The target is a bacterial stress-response A/B barrel domain-containing protein, and the binder is an antibody Fv.

Target sequence: MITHVVMMKFKPEVCDNDIDELEALLDGLPDKIDEIQSYDFGRDLVGSDRSYNFALVSVFANRDTLKHYQEHPAHQVVVKKLGGMCEHIAVVDYRNAPYRQQDENEPDPLKRNDLFRRP

Starting design, heavy and light chains: VH: QVQLQQPGTELVNPGASLKMSCKTSGYILADRKMHWVKQTPGQGLEWIGAIKPSLRRISYSQKFKGKATLTTDTSSSTAYMQLSSLTSEDSAVYYCARQYYGAMDYWGQGTSVTVSS VL: QIVLTQSPSSLAVSVGEKVTLSCKSSQSVNLGGSDLNLLAWYQQKSGRSPKLLLHWASTRYSGVPDRFTGSGSGTDFTLTISSVKAEDLAVYYCQQNLQYPYTFGGGTKLEIK

Modelled complex:
Amino acid sequence: MITHVVMMKFKPEVCDNDIDELEALLDGLPDKIDEIQSYDFGRDLVGSDRSYNFALVSVFANRDTLKHYQEHPAHQVVVKKLGGMCEHIAVVDYRNAPYRQQDENEPDPLKRNDLFRRP
Amino acid sequence: QVQLQQPGTELVNPGASLKMSCKTSGYILADRKMHWVKQTPGQGLEWIGAIKPSLRRISYSQKFKGKATLTTDTSSSTAYMQLSSLTSEDSAVYYCARQYYGAMDYWGQGTSVTVSS
Amino acid sequence: QIVLTQSPSSLAVSVGEKVTLSCKSSQSVNLGGSDLNLLAWYQQKSGRSPKLLLHWASTRYSGVPDRFTGSGSGTDFTLTISSVKAEDLAVYYCQQNLQYPYTFGGGTKLEIK
């Protein structure tokens, strides 16, 4: 499984109606592209100096299905709209590690202070 | 072979709620969106909404927000629609239908709902 | 919302005749900048659920006879039955899936003389 994360920083002139149109396109995208396994998105709530305005989190079976998604005509319509709306787009694609079902009876590695020391 | 099985007929009182089932076989329920469609006798078809278990978002037509609630039980391969606060205007045939590139390739037989007056 | 208007509302033809059914959309259902038009056609026989005939305006669903063809783009679409059979007695619906809410036409009732 691959998780595809997109963060969008909109141009100053982007209004709520533009974002509403983007959401309407994104809502129907899983209907048109069978390779989409999970698809969630939304507007930023916090609005800090480091905040982007909008994010999409999506899941695909493998690199080939992600590629088919990216090349699909329905996705290309969204890409074109984002090109007109965004001053910056950031993307991360990472492999999902399935949650281990056996961990219900095993010690959580994170509770042993092994990996998540503060910087 | 793909099949969507719905109960045939439901008689209900005004003001009640009704939860109807759509039992699937021949494919994995979680892999495709399930659409729900209303058909009034002698009228056209109205899209109610769509649900897919892996998606957090459940989509509703504005007309049916607050009226219809879509859920699934993947362990029993069953999709559900609940209609609340039933009136005579809710008397119709209700279909579940499997998503196919934004169209609907397999349909249940439909549940005929009659709200007694 | 996108309104689909079908015409005629009903018609009667003889077996073997060519039939042309119209579906007009209040706005384009073309997937902008592509060859895809997001329109489907369904057949519904009395007492039965709809059956998918075509999607993307002209792409035949598996198992649908080749006498059923779709054409058109943008706002104007046509379902053609090249040589009607008695079993084609049904109501025919178009449906757009460009955007939510998905919408259907009012249907065309095809009768056999």

Every structure here is a computed model, and whether a replacement strengthens, weakens or maintains binding is likewise a computed judgment, not a measurement.

## Candidate 1: heavy-chain S54→I

Change: heavy-chain S54→I. Predicted effect on the binder's hold on the target: much looser. The starting design remains the current lead.

Residues are numbered sequentially along each chain. Heavy-chain S54 sits in CDR-H2, the second binding loop of that chain, where it makes only slight contact with target Q37 and S38. With isoleucine there, the model finds no dependable placement for the complex, so there are no new contacts to read. One possible reason is that a bulky, greasy side chain suits this polar spot poorly in the present arrangement.

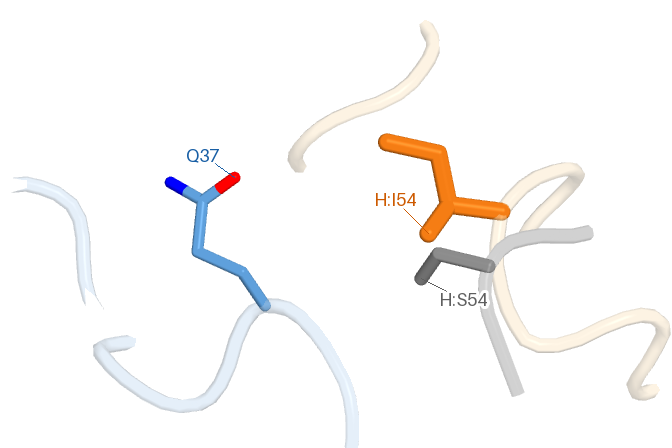
Close-up of heavy-chain S54→I, with the old side chain in gray, the new one in orange and target Q37 in blue. In every panel, a dashed line is a polar contact in that particular model; the text follows the consensus of the predictions, so the two can differ.

## Candidate 2: light-chain L38→M

The light-chain L38→M variant is predicted to bind the target about as well. The current lead stays in place.

Light-chain L38, in CDR-L1, lies against target K32, and methionine does the same. Elsewhere, heavy-chain R56 gains packing against target D40. Leucine and methionine are both apolar and similar in size, which probably explains why the exchange matters so little.

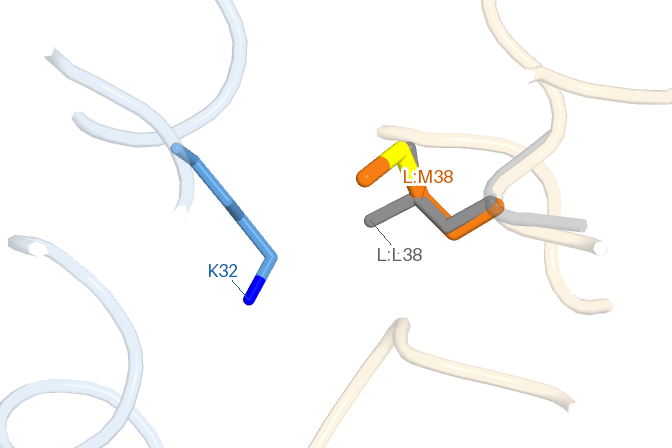
Close-up of light-chain L38→M beside target K32.

## Candidate 3: heavy-chain Q99→K with light-chain S34→N

Predicted affinity for the variant carrying heavy-chain Q99→K and light-chain S34→N goes down, by a large margin. Neither replacement is carried forward.

In the current lead, the side chain of heavy-chain Q99, in CDR-H3, hydrogen-bonds to the backbone of target D31 and also packs against that residue. Light-chain S34, in CDR-L1, rests on target P73. The variant has no reliable modelled pose, so the fate of these contacts is unknown. The two replacements arrive together, and nothing here separates their effects.

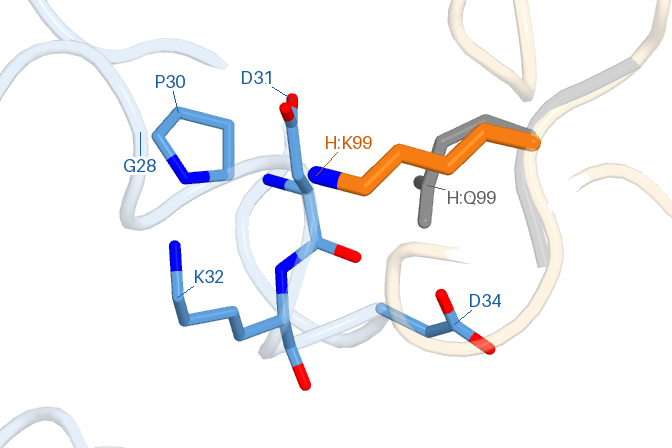
Heavy-chain Q99→K, with the variant laid onto the earlier design's pose, near target G28, P30, D31, K32 and D34.

## Candidate 4: heavy-chain Q99→K with heavy-chain Y101→D

Once heavy-chain Q99→K and Y101→D are in the sequence, predicted affinity will be far lower. The current lead is unchanged.

Both positions are in CDR-H3. Q99 holds target D31 as before, while Y101 only grazes target D31, K32 and D34. Again the model offers no trustworthy pose. Aspartate at 101 would bring negative charge close to two target aspartates, so repulsion may contribute. Lysine at 99 has now appeared in two poor candidates, but each time with a partner, so its own share remains uncertain.

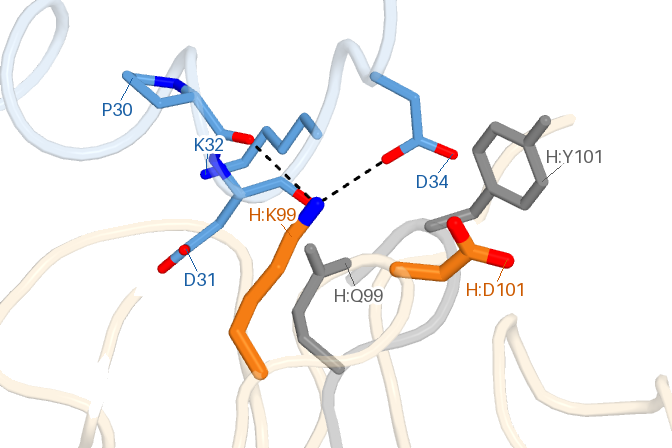
Close-up of heavy-chain Q99→K and Y101→D near target P30, D31, K32 and D34.

## Candidate 5: heavy-chain L55→M

From what the model says, heavy-chain L55→M likely has no effect on binding. Leucine stays in the current lead.

Heavy-chain L55, in CDR-H2, packs against target P30, S38 and Y39. Methionine keeps only the contact with P30, yet the prediction hardly moves. Both side chains are apolar, which may be what counts most here, although the contacts alone would have suggested some loss.

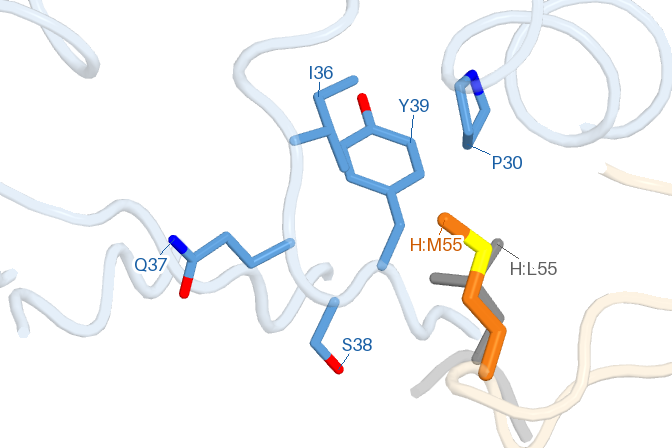
Close-up of heavy-chain L55→M near target P30, I36, Q37, S38 and Y39.

## Candidate 6: heavy-chain K33→L with heavy-chain Y101→N

Change: heavy-chain K33→L and Y101→N. Predicted effect on the binder's hold on the target: tighter. Both replacements enter the current lead.

Heavy-chain K33, in CDR-H1, packs against target D31 and forms a salt bridge with it. Leucine keeps the packing but cannot keep the charge pairing. In CDR-H3, Y101 barely meets the target, whereas N101 makes a backbone hydrogen bond to target D34 and another hydrogen bond to target H72.

The whole pose shifts as well. Heavy-chain R32 now packs against target D34 and forms a salt bridge with it, and the side chain of heavy-chain R57 hydrogen-bonds to the backbone of target D27. In exchange, R57 gives up target F41, light-chain L31 gives up target P73, and light-chain N97 loses its backbone hydrogen bond to target K32. The new polar and charged contacts may outweigh the lost ones, but the credit cannot be divided between the two replacements.

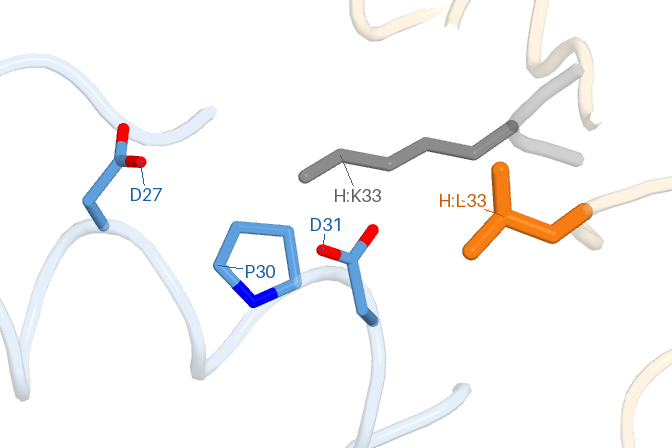
Close-up of heavy-chain K33→L near target D27, P30 and D31.

## Candidate 7: heavy-chain L33→F

The heavy-chain L33→F variant is predicted to bind the target better. Phenylalanine joins the current lead.

This is the same CDR-H1 position, now changed alone. Leucine and phenylalanine both pack against target D31, and heavy-chain Q99 loses its own packing there. The listed contacts therefore do not explain the gain. The larger aromatic ring may simply fill more space, but that is only an inference.

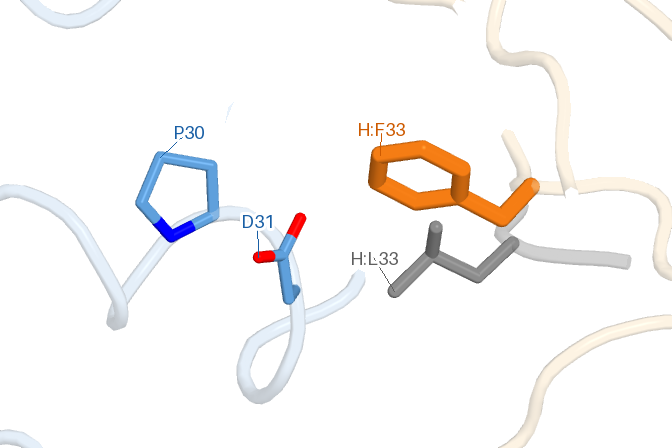
Close-up of heavy-chain L33→F near target P30 and D31.

## Candidate 8: heavy-chain S54→T

Predicted affinity for the heavy-chain S54→T variant stays about the same. Serine is retained in the current lead.

In the shifted pose, heavy-chain S54 hydrogen-bonds to target Q37, and T54 does likewise. Serine and threonine both carry a hydroxyl group, so the preserved contact fits the flat prediction.

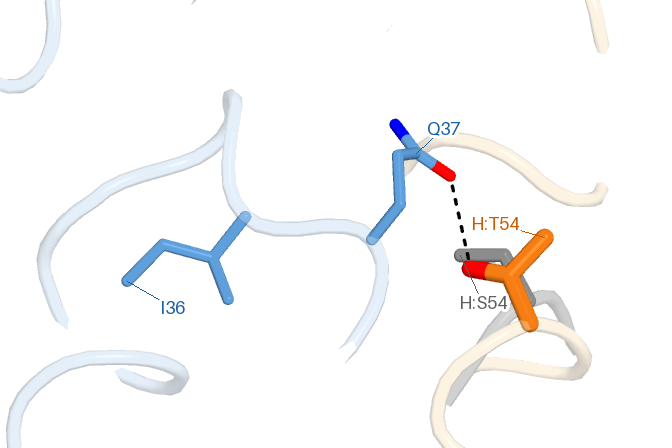
Close-up of heavy-chain S54→T near target I36 and Q37.

## Candidate 9: heavy-chain D31→N with heavy-chain N101→L

Once heavy-chain D31→N and N101→L are in the sequence, predicted affinity will be far lower. Neither is kept.

Heavy-chain D31, in CDR-H1, lightly touches target D34 and Q37. Heavy-chain N101 supplies the hydrogen bonds to target D34 and H72. No dependable pose emerges for the variant. Leucine's side chain cannot hydrogen-bond, which may hurt at 101, but the accompanying change at 31 leaves the cause open.

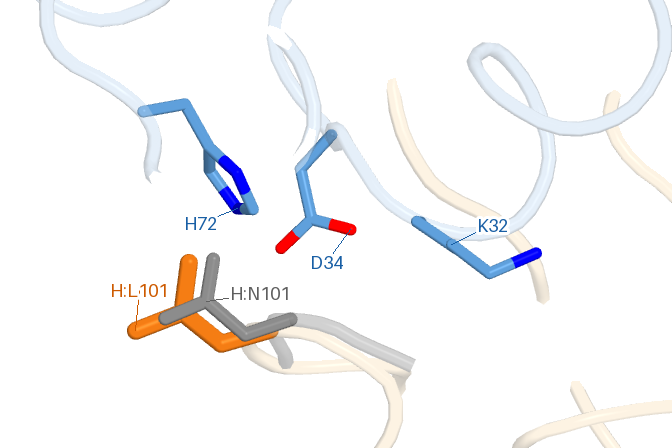
Close-up of heavy-chain N101→L near target K32, D34 and H72.

## Candidate 10: heavy-chain L55→M with light-chain Y100→R

From what the model says, heavy-chain L55→M together with light-chain Y100→R likely enhances binding. Both become part of the current lead.

In this pose heavy-chain L55 packs only against target S38, while M55 reaches target P30, I36, Q37 and S38. In CDR-L3, light-chain Y100 packs against target D31 and hydrogen-bonds to it. Arginine keeps the packing and forms a salt bridge instead. Pairing positive with negative charge plausibly helps, and so may the broader methionine contact. Methionine made little difference alone in the starting design, but that was a different pose, so the credit stays shared.

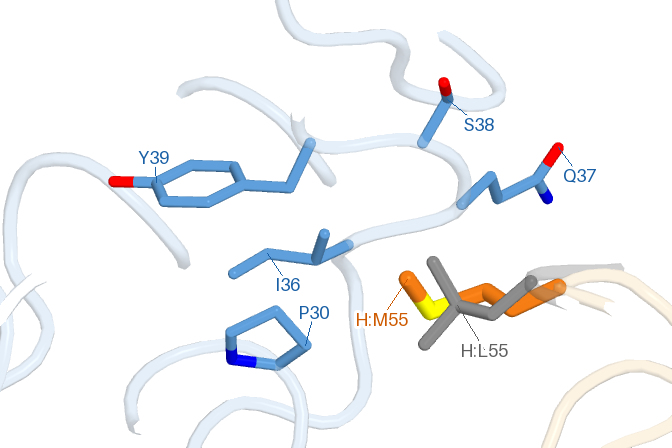
Close-up of heavy-chain L55→M near target P30, I36, Q37, S38 and Y39.

## Candidate 11: heavy-chain N101→H with light-chain G32→F

Change: heavy-chain N101→H and light-chain G32→F. Predicted effect on the binder's hold on the target: looser. The current lead stands.

Heavy-chain H101 keeps the backbone hydrogen bond to target D34 but loses the bond to target H72. In CDR-L1, light-chain G32 and its phenylalanine replacement both touch target V77 only lightly. Nearby, light-chain L31 loses target L25, S34 loses V77 and L36 loses A74. These losses fit the weaker prediction, though which replacement causes them is unclear.

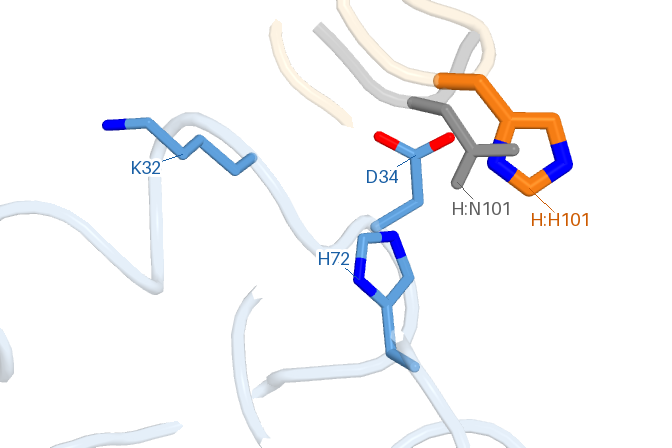
Close-up of heavy-chain N101→H near target K32, D34 and H72.

## Candidate 12: heavy-chain R56→E

The heavy-chain R56→E variant is predicted to bind the target about as well. Arginine remains in the current lead.

In the starting design, this CDR-H2 arginine forms a salt bridge with target D40. In the current lead it has no steady contact with the target, and neither does glutamate. That probably explains why even a reversal of charge passes almost unnoticed.

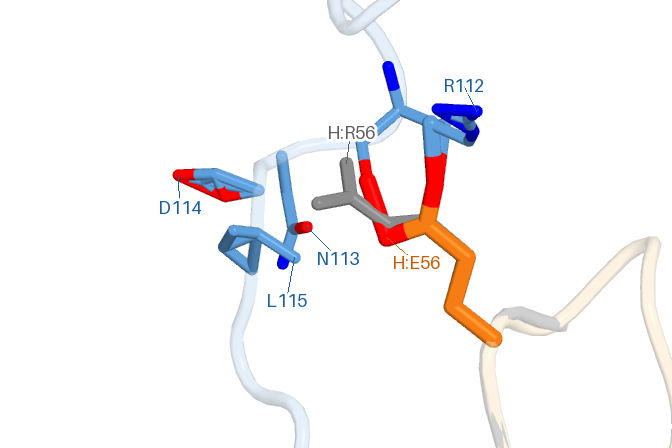
Heavy-chain R56→E, with the old binder laid onto the new pose, near target R112, N113, D114 and L115.

## Candidate 13: heavy-chain S54→I

Predicted affinity for the heavy-chain S54→I variant goes up. Isoleucine is carried into the current lead.

This replacement fared very badly in the starting design, but its surroundings have since changed. Serine now only brushes target Q37, whereas isoleucine packs against it. The larger apolar side chain probably offers more surface for contact in this pose. The same residue can evidently suit one arrangement and not another.

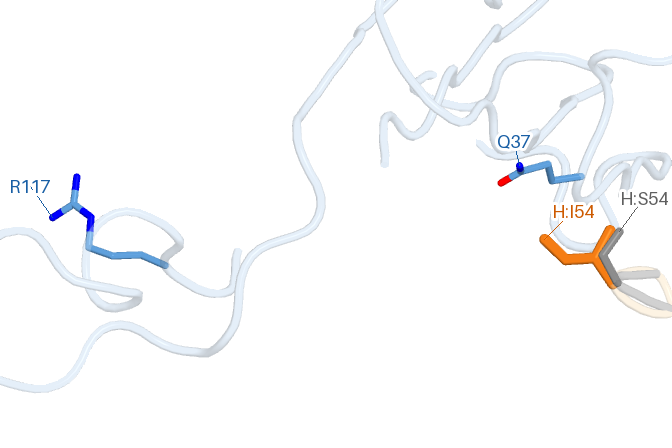
Close-up of heavy-chain S54→I near target Q37 and R117.

## Candidate 14: heavy-chain R57→K

Once heavy-chain R57→K is in the sequence, predicted affinity will be about unchanged. Arginine stays.

Heavy-chain R57, in CDR-H2, forms a salt bridge with target D31, packs against target P30 and hydrogen-bonds through its side chain to the backbone of target D27. Lysine keeps only the salt bridge, and heavy-chain R32 loses its packing on target D34. Retaining the positive charge may be enough to hold the prediction level.

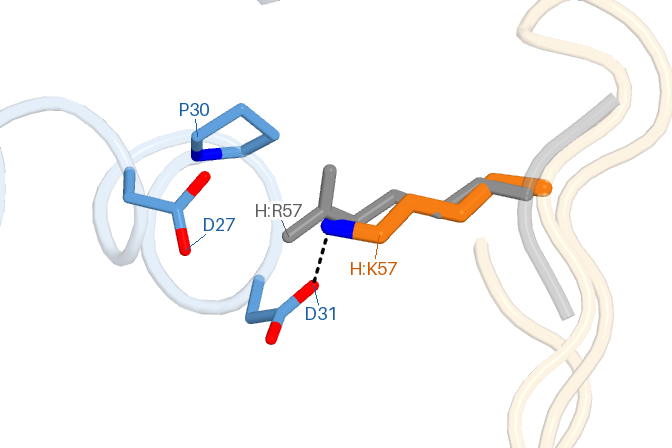
Close-up of heavy-chain R57→K near target D27, P30 and D31.

## The final design

The overall best is the lead from candidate 13. It differs from the starting design by heavy-chain K33→F, S54→I, L55→M and Y101→N, and light-chain Y100→R, and its predicted binding is far stronger.

Final design, heavy and light chains: VH: QVQLQQPGTELVNPGASLKMSCKTSGYILADRFMHWVKQTPGQGLEWIGAIKPIMRRISYSQKFKGKATLTTDTSSSTAYMQLSSLTSEDSAVYYCARQYNGAMDYWGQGTSVTVSS VL: QIVLTQSPSSLAVSVGEKVTLSCKSSQSVNLGGSDLNLLAWYQQKSGRSPKLLLHWASTRYSGVPDRFTGSGSGTDFTLTISSVKAEDLAVYYCQQNLQRPYTFGGGTKLEIK

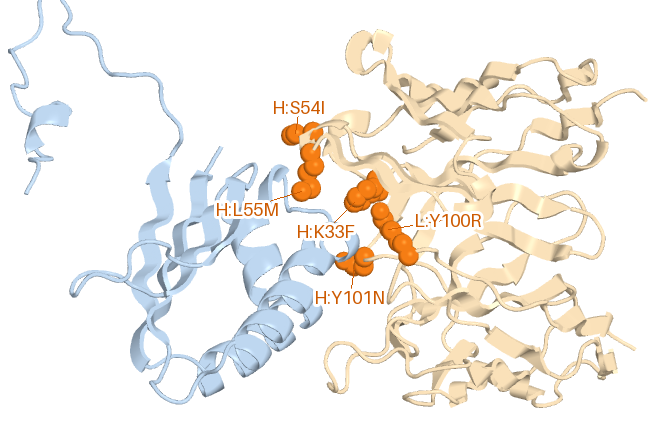
The whole final complex, with the target in pale blue, the binder in pale orange and the side chains that differ from the start as orange spheres.

## What this target wants from a binder

The predictions favor positive charge facing target D31 and D34. Heavy-chain R32 and R57 and light-chain R100 fill that role; lysine also serves at heavy-chain 57, while the gain at light-chain 100 came alongside L55→M.

In CDR-H3, they favor glutamine at 99 and asparagine at 101, which hydrogen-bond around target D31, D34 and H72. Lysine at 99, and aspartate, leucine or histidine at 101, are best avoided, though each was tried only with a partner.

Heavy-chain 33 favors phenylalanine over leucine. Heavy-chain 55 accepts leucine or methionine, with methionine reaching further in the later pose. Heavy-chain 54 depends on context: isoleucine helps only after the pose has shifted, while serine and threonine are interchangeable in that pose before the later changes. Heavy-chain 56 matters little once it is clear of the target.

On the light chain, apolar residues at 31, 36 and 38 line target L25, K32, P73, A74 and V77, and W56 covers H72 and P73. Of these, only 38 was varied, and methionine served as well as leucine. Changes at 32 and 34 appeared only in weaker pairs, so they call for caution rather than a firm rule.